# Redesigning a minibinder for S-adenosylmethionine decarboxylase

The target is S-adenosylmethionine decarboxylase proenzyme from Thermotogota.

Target sequence: MKSLGRHLVAEFYECDREVLDNVQLIEQEMKQAAYESGATIVTSTFHRFLPYGVSGVVVISESHLTIHTWPEYGYAAIDLFTCGEDVDPWKAFEHLKKALKAKRVHVVEHERGRYDEIGIPEDSPHKAAV

Starting binder: MSEEERAEAREIRERIIAVLKEEGFSDEDIEEMRRIVEKVSDEEILEIYRLRKEAGRELGAGTYIAIRRLAGTILLAFKMRKAERANQ

Predicted structure:
Amino acid sequence: MKSLGRHLVAEFYECDREVLDNVQLIEQEMKQAAYESGATIVTSTFHRFLPYGVSGVVVISESHLTIHTWPEYGYAAIDLFTCGEDVDPWKAFEHLKKALKAKRVHVVEHERGRYDEIGIPEDSPHKAAV
Amino acid sequence: MSEEERAEAREIRERIIAVLKEEGFSDEDIEEMRRIVEKVSDEEILEIYRLRKEAGRELGAGTYIAIRRLAGTILLAFKMRKAERANQ
Repeated sequence: MKSLGRHLVAEFYECDREVLDNVQLIEQEMKQAAYESGATIVTSTFHRFLPYGVSGVVVISESHLTIHTWPEYGYAAIDLFTCGEDVDPWKAFEHLKKALKAKRVHVVEHERGRYDEIGIPEDSPHKAAV
Repeated sequence: MSEEERAEAREIRERIIAVLKEEGFSDEDIEEMRRIVEKVSDEEILEIYRLRKEAGRELGAGTYIAIRRLAGTILLAFKMRKAERANQ
């Protein structure tokens, strides 16, 4: 099916707990993941929870990447939502899997904005260019 | 909806605000965040909570995980709105 975007919903298990609690490193690695996917970063914000944990978002040109970590469980919940044919959310996923040292993952890919559900014709300008 | 569900929704809202207070926001900022939470009905709070709890079930801390995810989302939205205002 063809759609406006691709959305990976990921569970990261058995991650490096010190990495998961490091807000500066999480921000750095999330921005790097956006870059490797081919996305253009618009803005981002990250928050460190007490006593542990990080929540953050990287807003990209047409969507976002988000993360919520629980260092006490070695767990991260990650959303990688990208739009455009030249942007690949799986490249962001592979970067984050390496950066967080996740030993086990569970990932589902969803189509977002399916053309046949929102009424976009086959000759739409969305499909004519990069 | 049952009285037990309404009480649960109230507890979830209170827990979200408690997390935001623990993060050191002023009373004025907390009131703005409270308005955000109040735009979500009891039914929506419970539905979103149950979806998040299901996602975190394997960890055995479903209620706590779901509340922290909701609080984190509110905190991020607040920080982005503050950043937009500071840039104007």

Every structure and outcome here was computed, and none was measured experimentally.

## Step 1: Arg68 to Pro, Met80 to Lys

The binder's Arg68, in helix 4, hydrogen-bonded to the target's backbone at Tyr52 and Thr69, lay against Trp70 and formed a salt bridge with Glu72. Met80, on the same helix, touched the target's Thr45 and Val59.

It would seem that the pair lowered predicted affinity. No reliable pose emerged. Proline could have disrupted the helix, and lysine brought charge to a largely nonpolar contact.

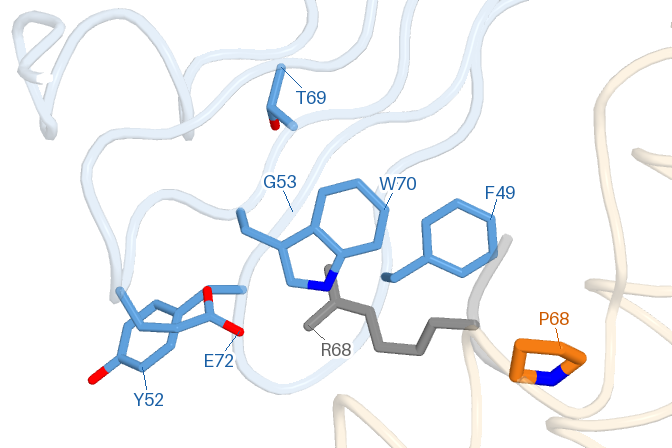
Arg68 to Pro near the target's Tyr52, Trp70 and Glu72, with the old side chain gray, the new one orange and target residues blue. These views use one predicted model apiece and draw its polar contacts as dashes; only those that persist from model to model count as bonds in the text.

## Step 2: Leu76 to Phe, Met80 to Phe

The binder's Leu76 rested on the target's strands at Thr45, Phe46 and Ser55 through Val57, a helical turn from Met80.

Assessed in the model, this binder underperformed the running best. Its placement was uncertain, and the rigid rings may have been too bulky for that surface.

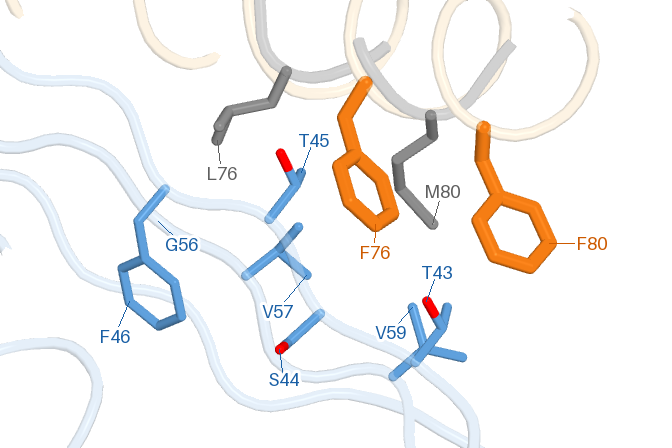
Leu76 to Phe and Met80 to Phe, overlaid on the earlier pose near the target's Thr45, Val57 and Val59.

## Step 3: Ala61 to Gly, Leu75 to Gln

The binder's Ala61, in the loop before helix 4, touched the target's Tyr73. Leu75, within that helix, met the target's His47 and Phe49.

For this variant, predicted association was disfavored relative to the running best. No trustworthy pose was found. Polar glutamine may have been a poor partner for those rings, though its effect was not isolated.

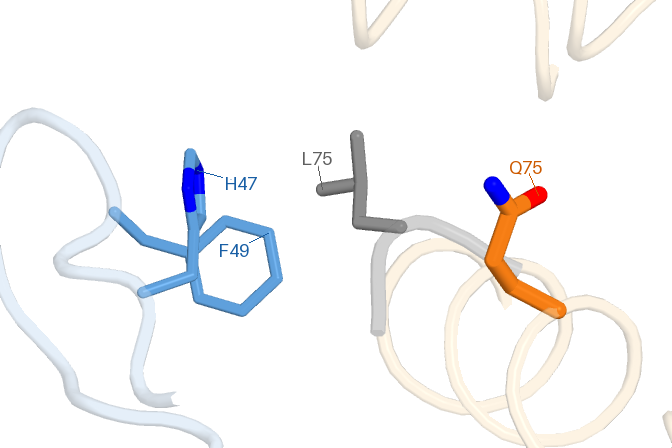
Leu75 to Gln, overlaid on the earlier pose beside the target's His47 and Phe49.

## Step 4: Ile65 to Val, Lys79 to Pro

In helix 4, the binder's Ile65 contacted the target's Trp70 and Tyr73. Lys79 lay against the target's Thr45 and hydrogen-bonded to the Phe46 backbone.

The likely effect was weaker predicted binding, and the pose was left unresolved. Proline is the more obvious suspect, since it cannot supply lysine's hydrogen bond and tends to bend helices.

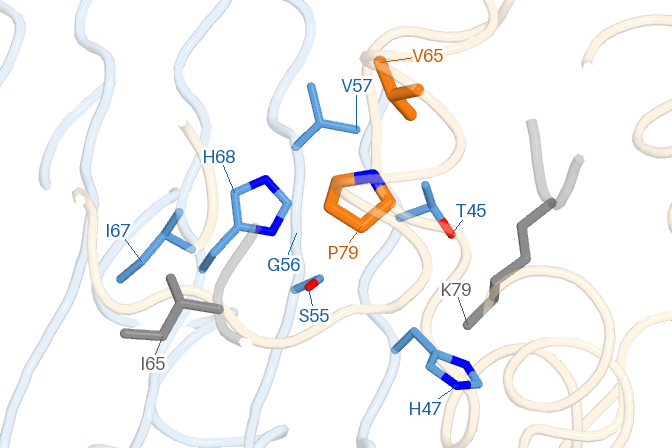
Ile65 to Val and Lys79 to Pro, overlaid on the earlier pose, with the target's Thr45, His47 and His68.

## Step 5: Glu23 to Leu, Leu75 to Asn

The binder's Glu23, in helix 1, hydrogen-bonded to the target's His47 and Leu50 backbone and touched Phe49. Leu75 shared the His47 and Phe49 patch.

The pair is worth a look because it impaired predicted binding. No dependable pose resulted. Exchanging polar and nonpolar roles probably sacrificed both glutamate's hydrogen bonds and leucine's packing.

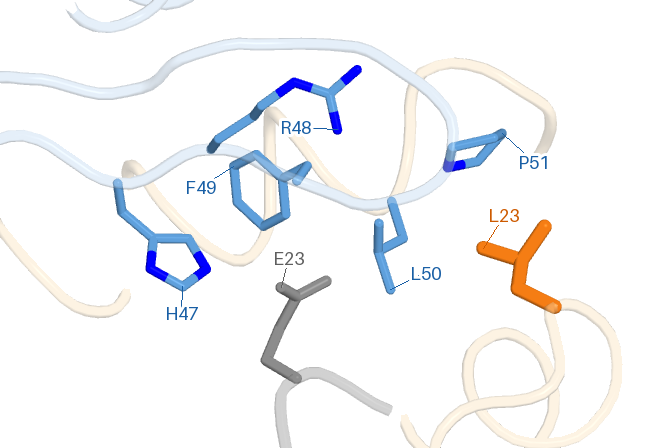
Glu23 to Leu, overlaid on the earlier pose near the target's His47, Phe49 and Leu50.

## Step 6: Leu75 to Lys, Leu76 to Ile

These neighboring binder leucines covered the target's His47 and Phe49 and the strand surface around Gly56.

Predicted affinity appeared to fall, and the model could not settle on a pose. Lysine's charge may have suited the aromatic patch poorly, or isoleucine's branch near the backbone may have spoiled the fit.

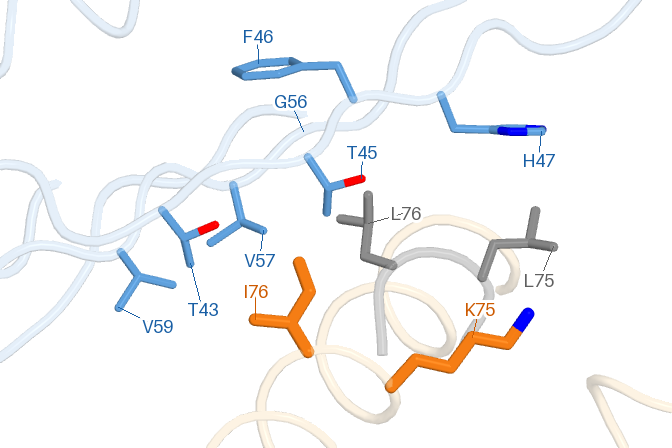
Leu75 to Lys and Leu76 to Ile, overlaid on the earlier pose near the target's Thr45, His47 and Val57.

## Step 7: Arg68 to Asn, Gly72 to Gln

The binder's Arg68 reached the target's backbone at Tyr52 and Thr69. Gly72, a turn along helix 4, only grazed the target's Phe49, Ser55 and His68.

On assessment, the variant was predicted to underperform the running best. Its pose was unreliable. Asparagine probably lacked arginine's reach, while glutamine may have crowded a spot where glycine let the helix approach closely.

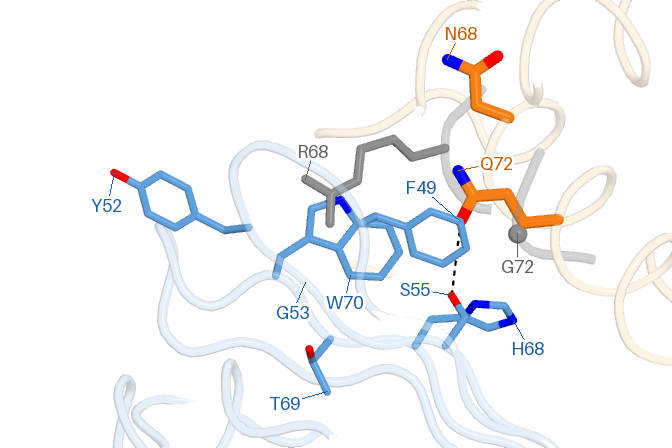
Arg68 to Asn and Gly72 to Gln, with the target's Phe49, Tyr52, Ser55 and His68.

## Step 8: Ala61 to Gly, Ile65 to Thr

The binder's Ala61 and Ile65 both touched the target's Tyr73, and Ile65 also met Trp70.

With these substitutions, predicted association was strongly favored over the running best, and both were carried forward. Gly61 only brushed the target's Tyr73, Thr65 kept Trp70, and Met80 lost the target's Val59. The binder's Tyr64 now settled against the target's Trp70 and Tyr73 and hydrogen-bonded to Glu72. The smaller residues may have let Tyr64 move in, though neither can be credited alone.

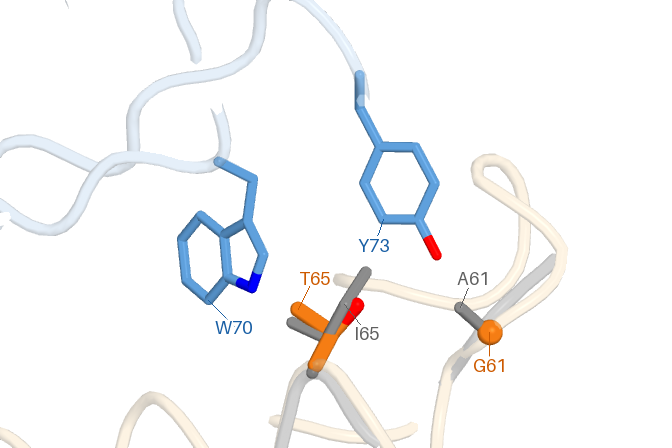
Ala61 to Gly and Ile65 to Thr beside the target's Trp70 and Tyr73.

## Step 9: Tyr64 to Ile

This substitution replaced the binder's helix 4 tyrosine that had engaged the target's Trp70, Glu72 and Tyr73.

The expected effect was much weaker binding. Ile64 made no lasting target contact, and Arg68 lost the target's Phe49, although Met80 regained the target's Val59. Isoleucine offered neither ring nor hydroxyl, which probably explains the loss.

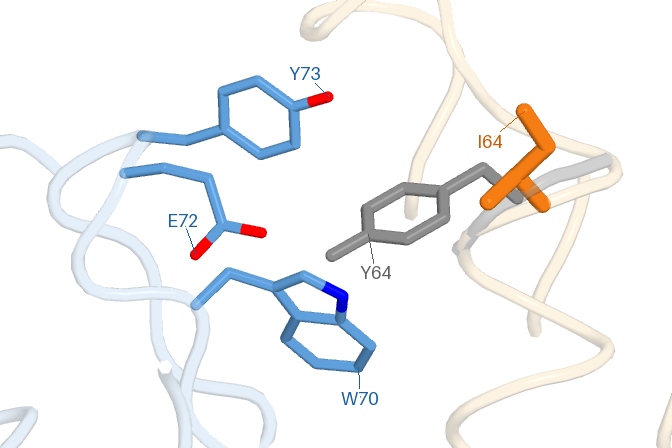
Tyr64 to Ile near the target's Trp70, Glu72 and Tyr73.

## Step 10: Arg69 to Tyr

In the running best, Arg69 of helix 4 lay against the target's His68 and Trp70 and formed a salt bridge with Asp79.

This substitution deserves attention because it greatly improved predicted binding, and it was kept. Tyr69 retained the target's His68 and Trp70, added Ala77 and hydrogen-bonded to Asp79. The binder's Arg52 gained a salt bridge to the target's Glu11 and a hydrogen bond to Tyr75, while Met80 reached the target's Val57. The ring probably filled the site better while still giving the aspartate a polar partner.

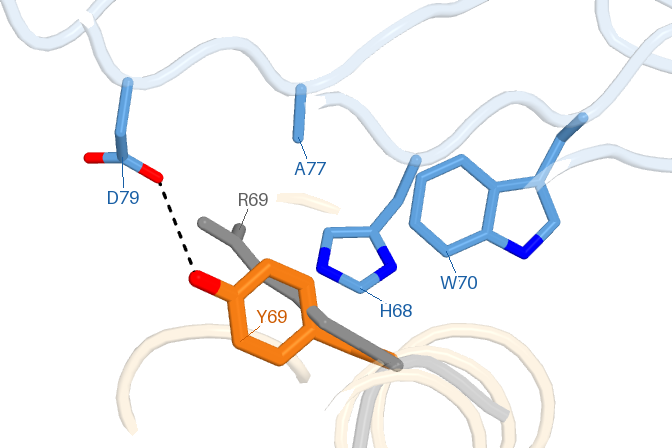
Arg69 to Tyr among the target's His68, Trp70, Ala77 and Asp79.

## Step 11: Arg68 to Ile, Met80 to Ile

The binder's Arg68 now touched the target's Phe49 and Trp70 and bonded to the Tyr52 and Thr69 backbone. Met80 spanned the target's Thr43, Thr45, Val57 and Val59.

It would seem that the pair sharply lowered predicted affinity. Ile68 kept only the target's Trp70, and Ile80 only Thr45 and Val57. Shorter side chains apparently cost reach at both sites, along with the backbone hydrogen bonds.

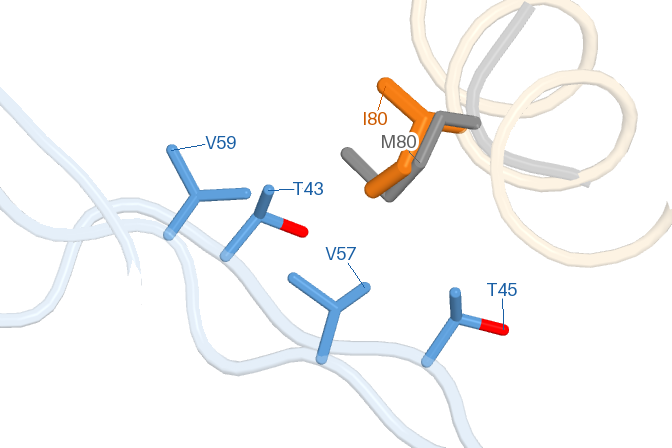
Met80 to Ile over the target's Thr43, Thr45, Val57 and Val59.

## Step 12: Tyr64 to Phe

This substitution removed only the hydroxyl from the binder's Tyr64, which contacted the target's Trp70 and Tyr73 and hydrogen-bonded to Glu72.

Assessed computationally, the binder fell short of the running best. Despite its ring, Phe64 held no persistent target contact, suggesting that the hydrogen bond helped seat the side chain.

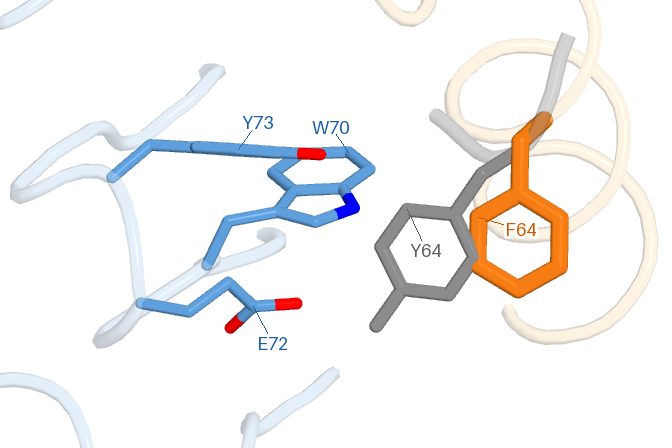
Tyr64 to Phe near the target's Trp70, Glu72 and Tyr73.

## Step 13: Arg68 to Lys, Tyr69 to Gln

The binder's Arg68 bonded to the target's Tyr52 and Thr69 backbone, while Tyr69 touched the target's His68, Trp70 and Ala77 and bonded to Asp79.

For this binder, predicted association was strongly disfavored relative to the running best. Lys68 lost the target's Thr69 but gained a salt bridge to Glu72. Gln69 lost the target's Ala77 and Asp79, and the binder's Thr73 picked up a hydrogen bond to the target's His68. The new polar contacts apparently could not make up for the losses.

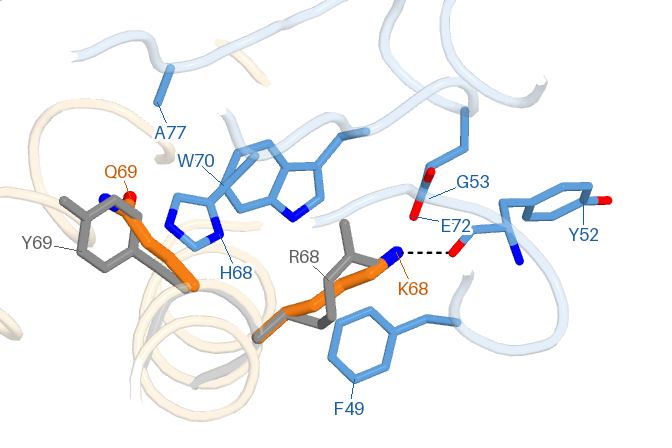
Arg68 to Lys and Tyr69 to Gln, with the target's Tyr52, His68, Trp70, Glu72 and Ala77.

## Step 14: Leu59 to Val, Thr65 to Ile

The binder's Leu59, in helix 3, contacted the target's Tyr13, Tyr73 and Tyr75. Thr65 touched only the target's Trp70.

The likely effect was stronger predicted binding, and this variant became the running best. The binder's Val59 kept the same tyrosines, while the restored Ile65 reached the target's Trp70, Tyr73 and Tyr75. The binder's Arg52 traded its bond to the target's Tyr75 for a salt bridge with Asp79. Valine may have left isoleucine room to pack more fully, and threonine was evidently dispensable.

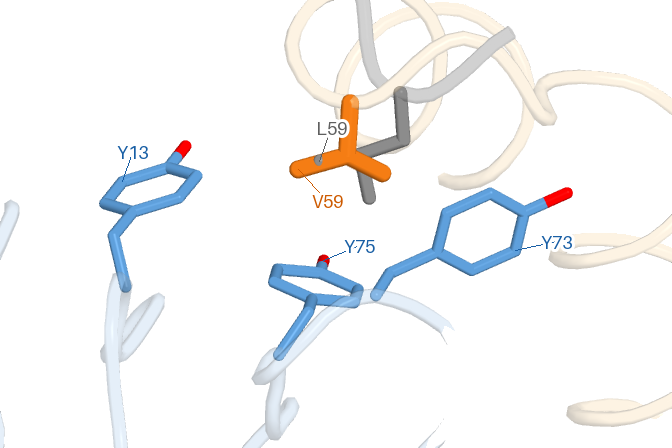
Leu59 to Val against the target's Tyr13, Tyr73 and Tyr75.

## Step 15: Arg68 to Leu, Leu76 to Val

The binder's Arg68 touched the target's Phe49 and Trp70 and bonded to the Thr69 backbone. Leu76 covered the target's Thr45 and Ser55 through Val57.

This pair merits a look because it severely impaired predicted binding. No credible pose remained. Leucine could not supply arginine's hydrogen bond, and valine may have been too short to reach the strands.

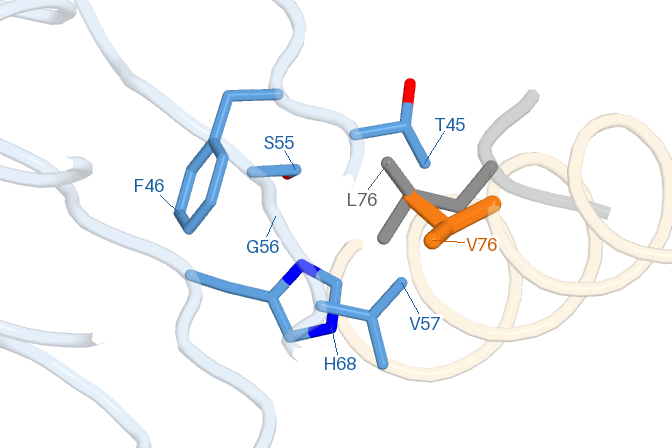
Leu76 to Val near the target's Thr45, Ser55, Gly56 and Val57.

## Step 16: Arg68 to Leu, Met80 to Gly

Here the binder lost Arg68, with its bond to the target's Thr69 backbone, and Met80, which touched the target's Thr43 and Thr45.

Predicted affinity appeared to drop steeply, again without a reliable pose. Leu68, shared with the previous step, was a plausible cause, but glycine also removed packing and may have loosened the helix.

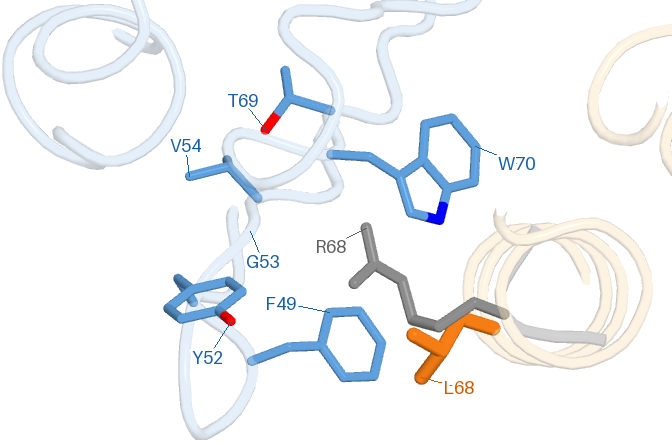
Arg68 to Leu, overlaid on the earlier pose near the target's Phe49, Thr69 and Trp70.

## Step 17: Glu23 to Trp, Glu58 to Asn

The binder's Glu23 hydrogen-bonded to the target's His47 and Leu50 backbone. Glu58, in helix 3, bonded to the target's Tyr13 and formed a salt bridge with Arg104.

In the model, this binder underperformed the running best. Trp23 merely touched the target's Phe49, and Asn58 its Tyr13. The binder's Ala55 and Thr73 gained the target's Glu11 and His68, respectively, while Tyr64 lost packing against the target's Glu72. Losing the glutamates' polar bonds probably outweighed the gains.

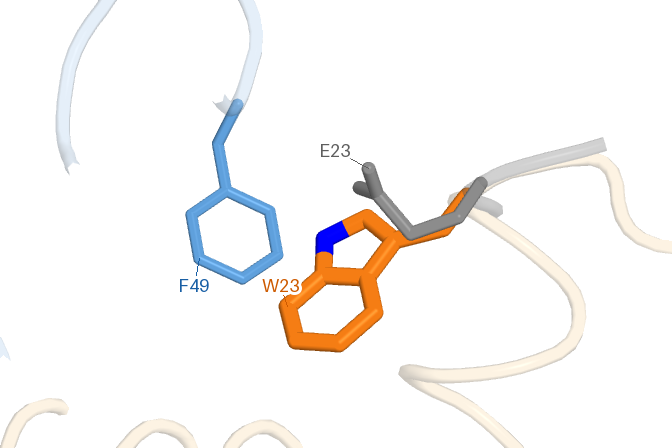
Glu23 to Trp beside the target's Phe49, with the old binder overlaid on the new pose.

## Step 18: Gly61 to Pro, Met80 to Ala

The binder's Gly61 only skimmed the target's Tyr73, while Met80 rested on the target's Thr43 and Thr45.

For this variant, predicted association was less favorable than for the running best. Pro61 lay against the target's Tyr73, but Ala80 had no stable contact. The binder's Glu58, Tyr64 and Ile65 lost packing against the target's Tyr13, Glu72 and Tyr75, respectively. A stiffer loop, the lost methionine or both could have been responsible.

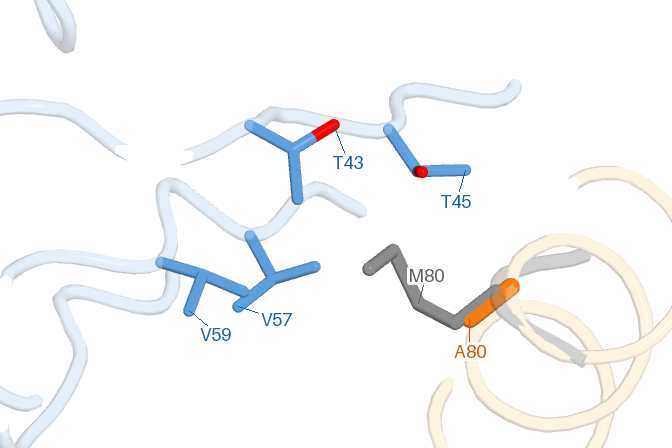
Met80 to Ala near the target's Thr43, Thr45, Val57 and Val59.

## The final design and what the target wants

The best design came from step 14: MSEEERAEAREIRERIIAVLKEEGFSDEDIEEMRRIVEKVSDEEILEIYRLRKEAGREVGGGTYIAIRYLAGTILLAFKMRKAERANQ

It differed from the start by Leu59 to Val, Ala61 to Gly and Arg69 to Tyr. Its predicted binding was far better, with a confidently modelled interface.

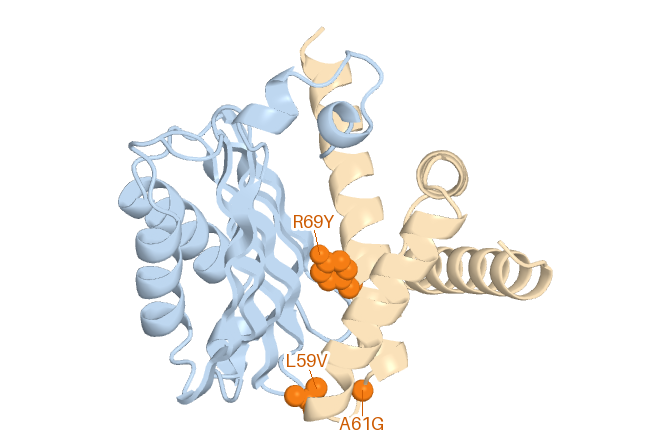
The final complex, with the target pale blue, the binder pale orange and side chains that differ from the start as orange spheres.

The predictions favored an interface carried by helix 4, with binder tyrosines at 64 and 69 beside the target's Trp70, each hydrogen-bonding to a target acid (Glu72 and Asp79). These positions had the clearest evidence, from single substitutions. Nearby, the favored arrangement was glycine at 61, with the binder's Val59 and Ile65 against the target's tyrosines.

Paired substitutions gave less direct support for the rest. The predictions favored arginine at binder position 68 to reach the target's backbone, leucines at 75 and 76 for the His47 and Phe49 patch and adjoining strands, and a long, flexible methionine at 80. The binder's Glu23, Arg52, Glu58 and Lys79 supplied polar bonds around this core.

The predictions argued against prolines in helix 4, polar residues at 75, enlarging Gly72, reshaping Leu76, shortening Arg68 or Met80, and giving up the hydrogen bonds of the binder's glutamates and tyrosines.